# Designing a minibinder against a bacterial DUF2188 domain-containing protein

The target is a DUF2188 domain-containing protein from bacteria, with the sequence: MGKNVHIVSRPNGWAVKTAGAERAATIVPTQAAAAAIGRQMAINRGSELLIHGRNGQIREKNSYGNDPESSKG

The starting minibinder is: SRERMRLLRPMFRRLIERYGLERATHLFLGIVGLAVVHGGRLSERSLRIAREVLSEEQIEMFRRFAKEEPPALINAAINIVEEYQ

The predicted pose of the binder on its target:
């Protein structure tokens, strides 16, 4: 499972940010666009997408664990 | 698909040439994300920027991908940006 992806409010838009990174991967004008981008990042990583409200509280959390593979071999 | 990559790679490269990598990344992902959430419609600003780097035929292909294959278009854009990381 890769690092989680956060959608956070900024004065100039909505940032798509990997957990632990100092810089946002991108800042886009709307939360919806940021969430669309962050969702695909979280899916690719098998991690969680956490969408923060403007007051900093987490308003939405989605988990995208992608490989449960049970090995019988 | 190959068609999405043939559209998006030159788009991003030309944005880099005009705006530098950091701003091109924000513009590229922003245009893709906004188009996807708006069913393939481009805002006036997105369209103005797209016309700097895409032909009208390419813009119509972009609109169609954003409308018909939203997750695939976003994922292609992310993968292209990550090649420059």
């Amino acid at each position: 499972m890769g690092k989680n992806v956060h959608i956070v409010s900024r004065p100039n838009g909505w940032a798509v940010k990997t957990a632990g990174a100092e810089r946002a991967a991108t800042i886009v004008p709307t939360q919806a666009a940021a969430a669309a981008i962050g969702r695909q990042m979280a899916i690719n990583r098998g991690s969680e997408l956490l969408i923060h409200g403007r007051n900093g509280q987490i308003r939405e959390k989605n988990s995208y664990g992608n490989d449960p593979e049970s090995s019988k071999g | 698909s190959r068609e999405r990559m043939r559209l998006l790679r030159p788009m991003f490269r030309r944005l880099i040439e005009r705006y530098g990598l950091e701003r091109a990344t924000h513009l590229f992902l922003g245009i893709v994300g906004l188009a996807v959430v708006h069913g393939g419609r481009l805002s006036e600003r997105s369209l103005r920027i797209a016309r700097e780097v895409l032909s009208e035929e390419q813009i119509e292909m972009f609109r169609r991908f954003a409308k018909e294959e939203p997750p695939a278009l976003i994922n292609a854009a992310i993968n292209i940006v990550e090649e420059y990381q």

All structures and binding effects described here are predicted by computation, and none has been measured.

1. The L34F mutant is predicted to bind more weakly than the starting design. L34, on the binder's second helix, rests against the target's P29 and A33. Phenylalanine loses P29 and only grazes A33, which suggests that a rigid ring fits this spot poorly. The starting design remains the running best.

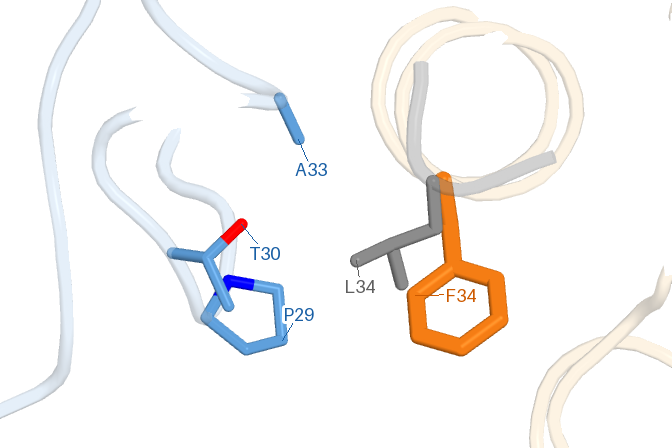
L34F beside target P29, T30 and A33, with the old side chain in gray, the new one in orange and the target's residues in blue. Each close-up shows one of several predicted models, with close polar atoms joined by dashes; only those that persist from model to model count as bonds in the text.

2. With L34G, the modelled interaction gets stronger. Glycine gives up the leucine's packing and only brushes target A33, but binder H26 gains hydrogen bonds to the target's T26 and to the backbone of its I27. Removing bulk probably lets the helix settle where the histidine can make them. This mutant becomes the running best.

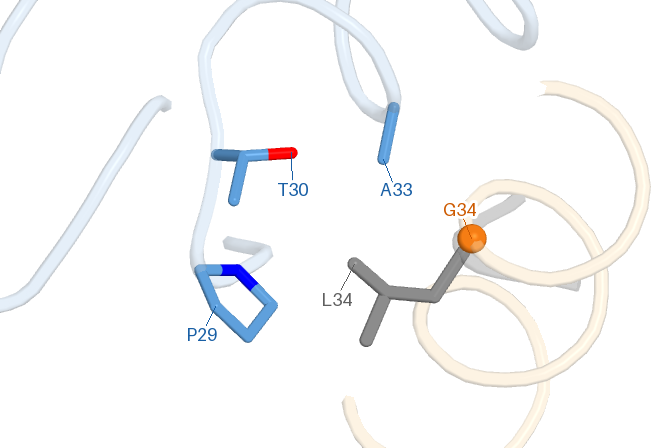
L34G with target P29, T30 and A33.

3. N75L is predicted to destabilize the complex greatly and is dropped. N75, on the binder's fifth helix, lies against target Q40 and hydrogen-bonds to target N44. Leucine is similar in size but has no polar group, and it keeps only a faint contact with N44. Binder H26 also loses its hydrogen bond to target T26, and binder I78 its contact with Q40, so the disturbance seems to spread across the interface.

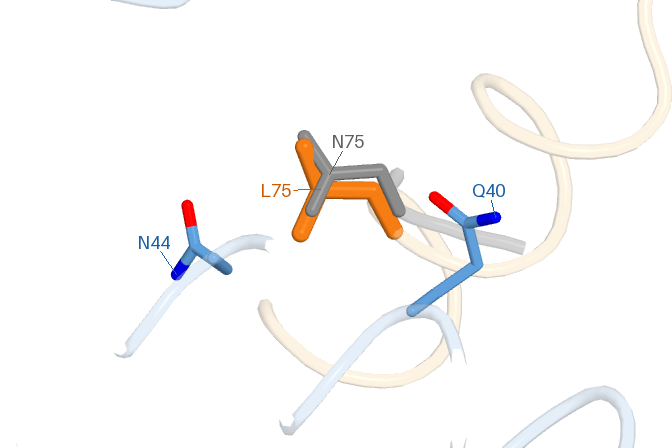
N75L with target Q40 and N44.

4. The N75I mutant is expected to be a much weaker binder than the running best, and it cannot be placed reliably on the target. Isoleucine cannot reproduce the asparagine's hydrogen bond to target N44, a likely part of the cost. N75 stays.

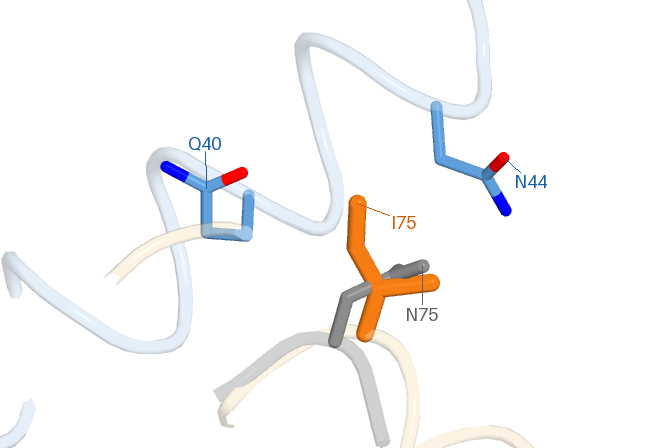
N75I with target Q40 and N44.

5. V37I makes the modelled interaction much weaker. On the second helix, V37 sits against target A32, and isoleucine keeps that contact while also reaching target A33. The contacts alone do not explain the loss, though the extra carbon may crowd a close fit against these small residues. Valine is retained.

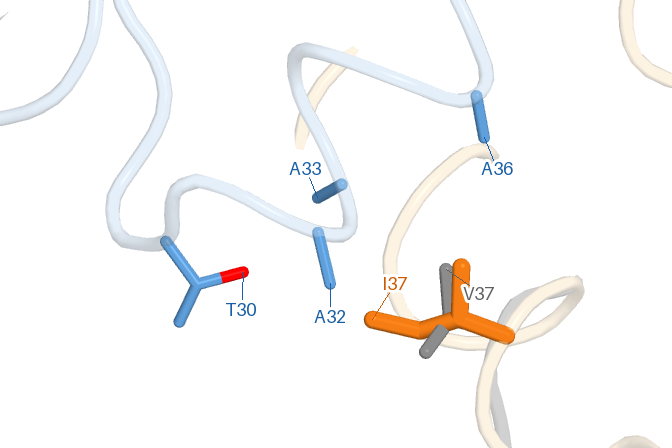
V37I with target T30, A32, A33 and A36.

6. The I74E mutant is predicted to bind far more weakly. I74, on the fifth helix, covers the target's A36 and Q40, whereas the glutamate version finds no dependable binding position. Burying a carboxylate where a hydrocarbon side chain lay would plausibly cost water contacts with little in return. The change is discarded.

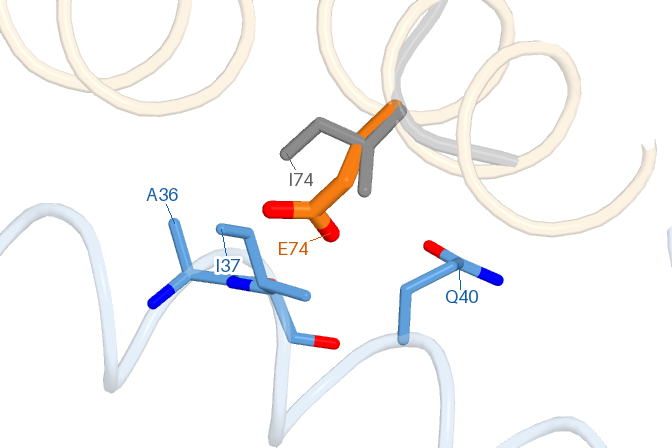
I74E laid onto the earlier design's pose, with target A36, I37 and Q40.

7. Changing the binder's R45 to isoleucine, R45I, is predicted to destabilize the complex. This position is on the third helix, and neither side chain makes a lasting contact with the target. Binder H26 nevertheless loses its hydrogen bond to target T26, so the effect is presumably indirect. The arginine stays.

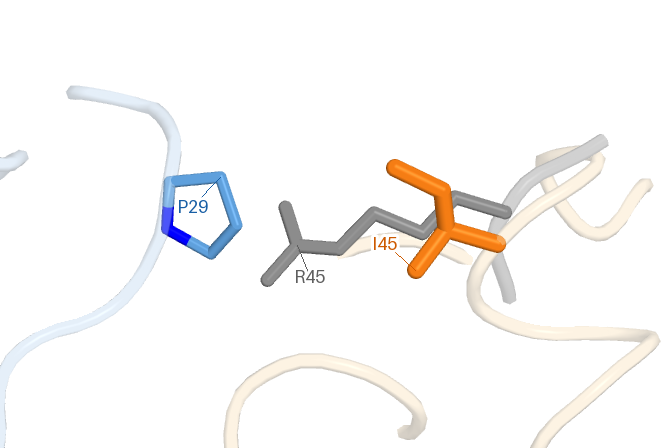
Binder R45I with target P29.

8. E22D is expected to give a much weaker binder. E22, on the second helix, has no consistent partner on the target in the running best, while the shorter aspartate forms a salt bridge with target R23. That contact does not explain the result, and it shows that a new charge pair is no guarantee of a better design. E22 is kept.

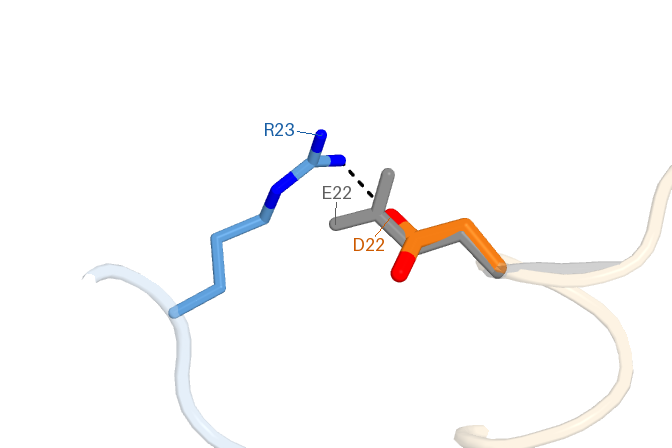
E22D with target R23, the old binder laid onto the new pose.

9. With P71H, the modelled interaction gets far weaker. Proline and histidine both make only glancing contact with target Q40, so the contacts offer no explanation. One possibility is that proline's constrained backbone helps set up the fifth helix, which carries I74 and N75. The running best is unchanged.

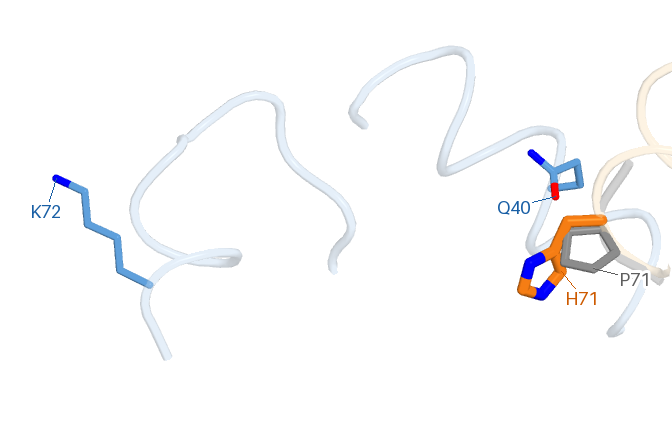
P71H with target Q40 and K72.

10. The N75K mutant is predicted to bind much more weakly. Lysine still lies against target Q40, but the hydrogen bond to N44 is gone, as are the bonds from binder H26 to target T26 and the I27 backbone. A long, charged side chain appears to be no substitute for the short, neutral amide, and the change is rejected.

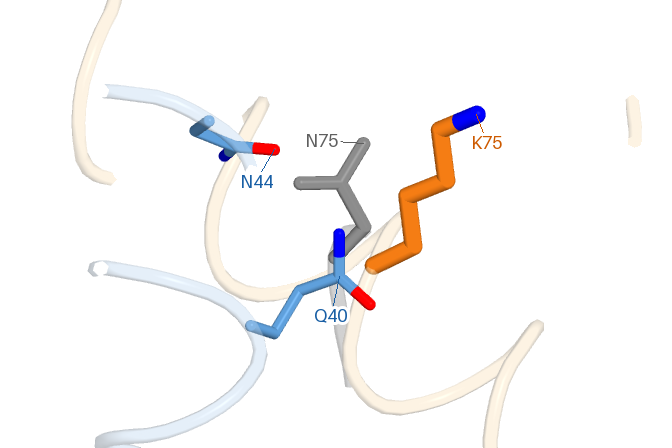
N75K with target Q40 and N44.

11. N75M is expected to be a weaker binder than the running best. Methionine lies along target Q40 and N44 without the hydrogen bond. Binder H26 shifts from target T26 toward V28 and P29, and Q40 gains contact with binder P71 while losing it with I78. Flexible packing may explain why this costs less than leucine, isoleucine or lysine, but asparagine is still preferred and stays.

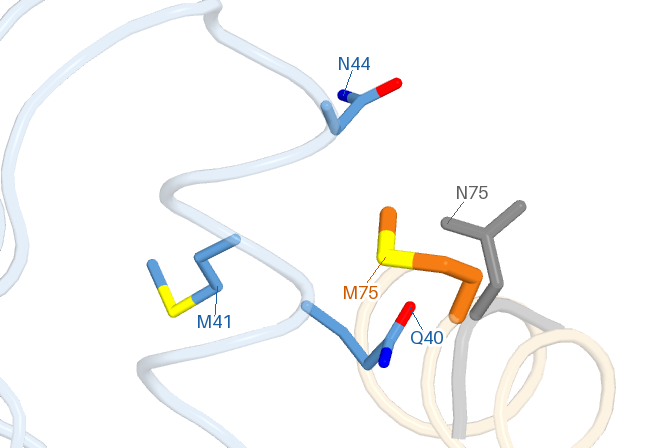
N75M with target Q40, M41 and N44.

12. G30S is predicted to destabilize the complex substantially. G30, on the second helix, makes light contact with the target's V28 and P29. Serine presses more fully against V28, but binder H26, one turn away, loses its hydrogen bond to target T26. Even a small side chain here may hold the helix off the surface, and glycine is retained.

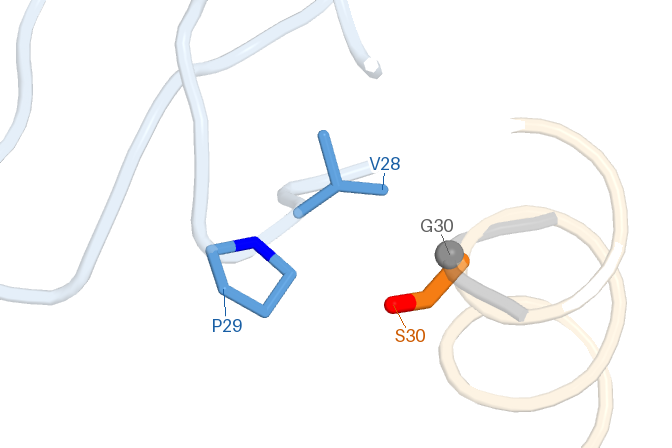
G30S with target V28 and P29.

13. For L29E, the modelled interaction becomes much weaker. L29, on the second helix, leans on target T26, and with glutamate the binder has no reliable placement. The nearby target surface includes the nonpolar V28, I37 and M41, which probably make poor surroundings for a charge. The change is dropped.

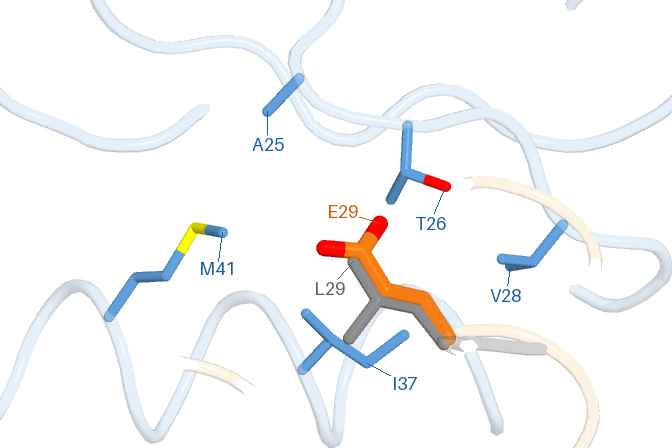
L29E laid onto the earlier design's pose, with target A25, T26, V28, I37 and M41.

14. The L29R mutant is predicted to bind far more weakly. Arginine replaces the leucine that lay against target T26, and the arrangement of the complex becomes uncertain. Since both signs of charge fare badly, the site seems to disfavor charge in general. The running best stands.

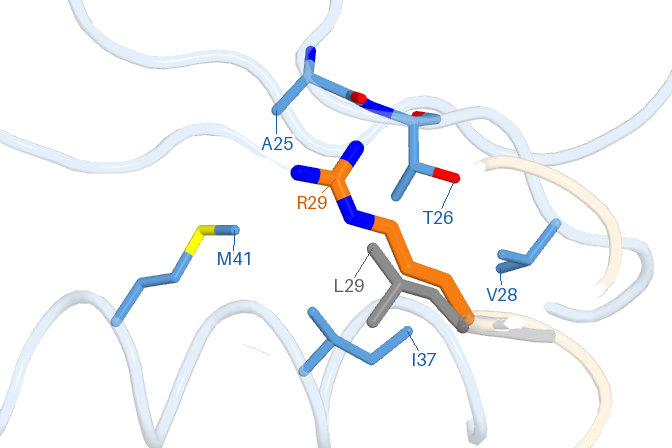
L29R laid onto the earlier design's pose, with target A25, T26, V28, I37 and M41.

15. L29V is expected to yield a much weaker binder, again without a trustworthy binding position. Valine is nonpolar, so avoiding charge is not enough. It is shorter than leucine and branches next to the backbone, so it may fall short of target T26 or sit less comfortably in the helix. It is not carried forward.

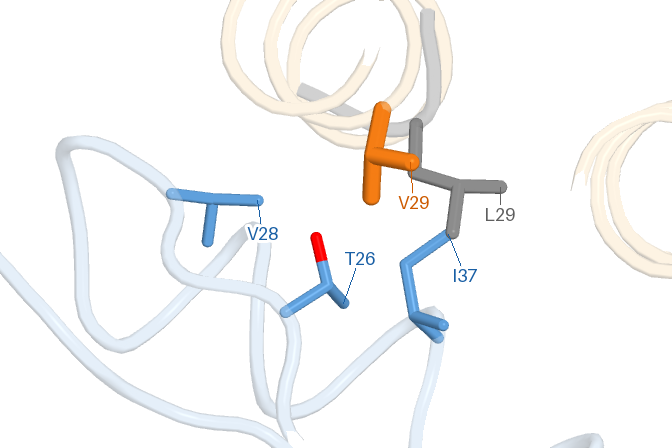
L29V with target T26, V28 and I37.

16. G33A is predicted to stabilize the complex. The binder's G33, on the second helix, only skims the target's A33 and I37, whereas alanine makes proper contact with both. Its methyl group probably fills a small nonpolar gap, and alanine also favors a helix more than glycine does. The running best now carries L34G and G33A.

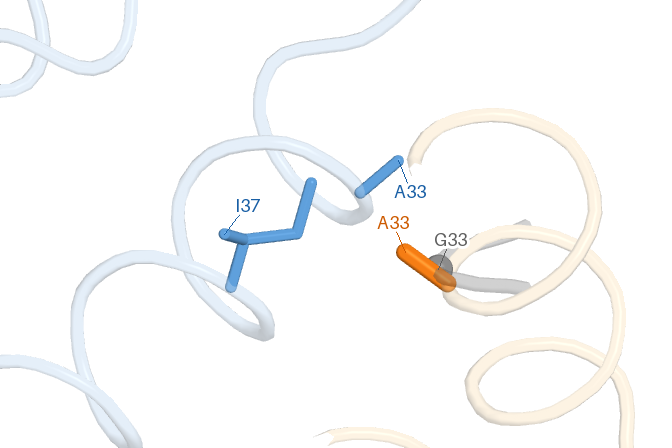
Binder G33A with target A33 and I37.

17. The L29Y mutant is predicted to bind more tightly. Tyrosine keeps the contact with target T26 and extends to target I37, which binder I78 no longer touches. Binder E22 also gains a salt bridge with target R23. The long, uncharged ring appears to span from the target's strand to its helix, and the change joins the running best.

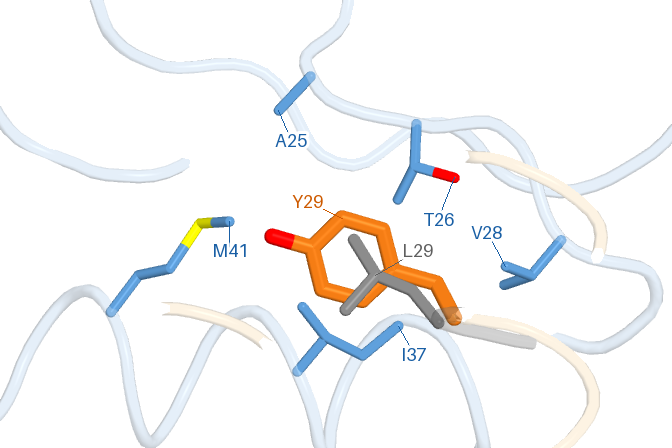
L29Y with target A25, T26, V28, I37 and M41.

18. With Y29I, the modelled interaction gets far weaker. Tyrosine's contacts with target T26 and I37 give way to a complex with no well-defined arrangement. Isoleucine, like valine, branches next to the backbone, so shape and reach seem to matter here as well as nonpolar character. Tyrosine stays.

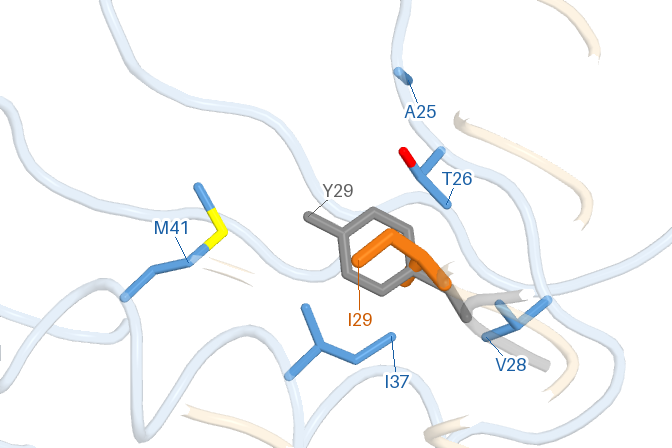
Y29I with target A25, T26, V28, I37 and M41.

The best design overall combines L34G, G33A and L29Y. It is predicted to bind much more tightly than the starting design, and its interface is modelled with confidence. Its sequence is: SRERMRLLRPMFRRLIERYGLERATHLFYGIVAGAVVHGGRLSERSLRIAREVLSEEQIEMFRRFAKEEPPALINAAINIVEEYQ

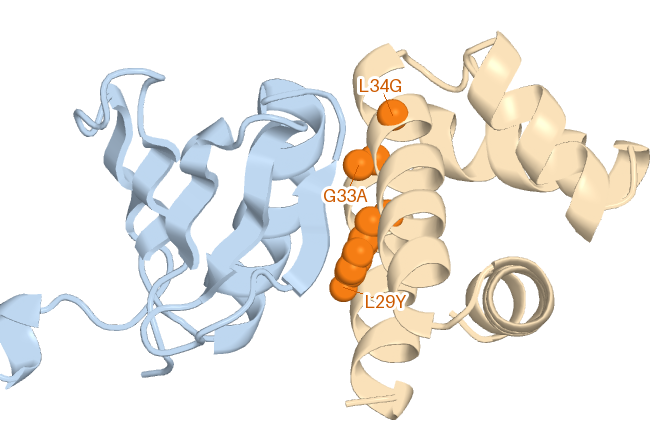
The final complex, with the target in pale blue, the binder in pale orange and the side chains that differ from the start as orange spheres.

The predictions favor a binder that lays two helices across the target's strand at T26 to V28 and its helix from A32 to R45. On the binder's second helix, H26 hydrogen-bonds to target T26 and the I27 backbone, and several mutants predicted to bind more weakly lose one or both bonds. Position 29 does best with tyrosine reaching target T26 and I37. Leucine is workable there, but charged or beta-branched residues are best avoided. The rest of this face favors small side chains: glycine at 30 and 34, alanine at 33 against target A33 and I37, and valine rather than isoleucine at 37 against target A32.

On the fifth helix, the predictions favor nonpolar I74 over target A36 and Q40, and the amide of N75 paired with target N44, which none of the replacements tried can match. Binder I78 lies against target Q40 and M41, and binder E82 forms a salt bridge with target R45, though neither position is varied. Binder E22, which pairs with target R23 in the final design, is better left as glutamate, and the binder's P71 and R45 are worth keeping despite little direct contact. Above all, the predictions argue against adding a local contact at the expense of the hydrogen bonds made by H26 and N75.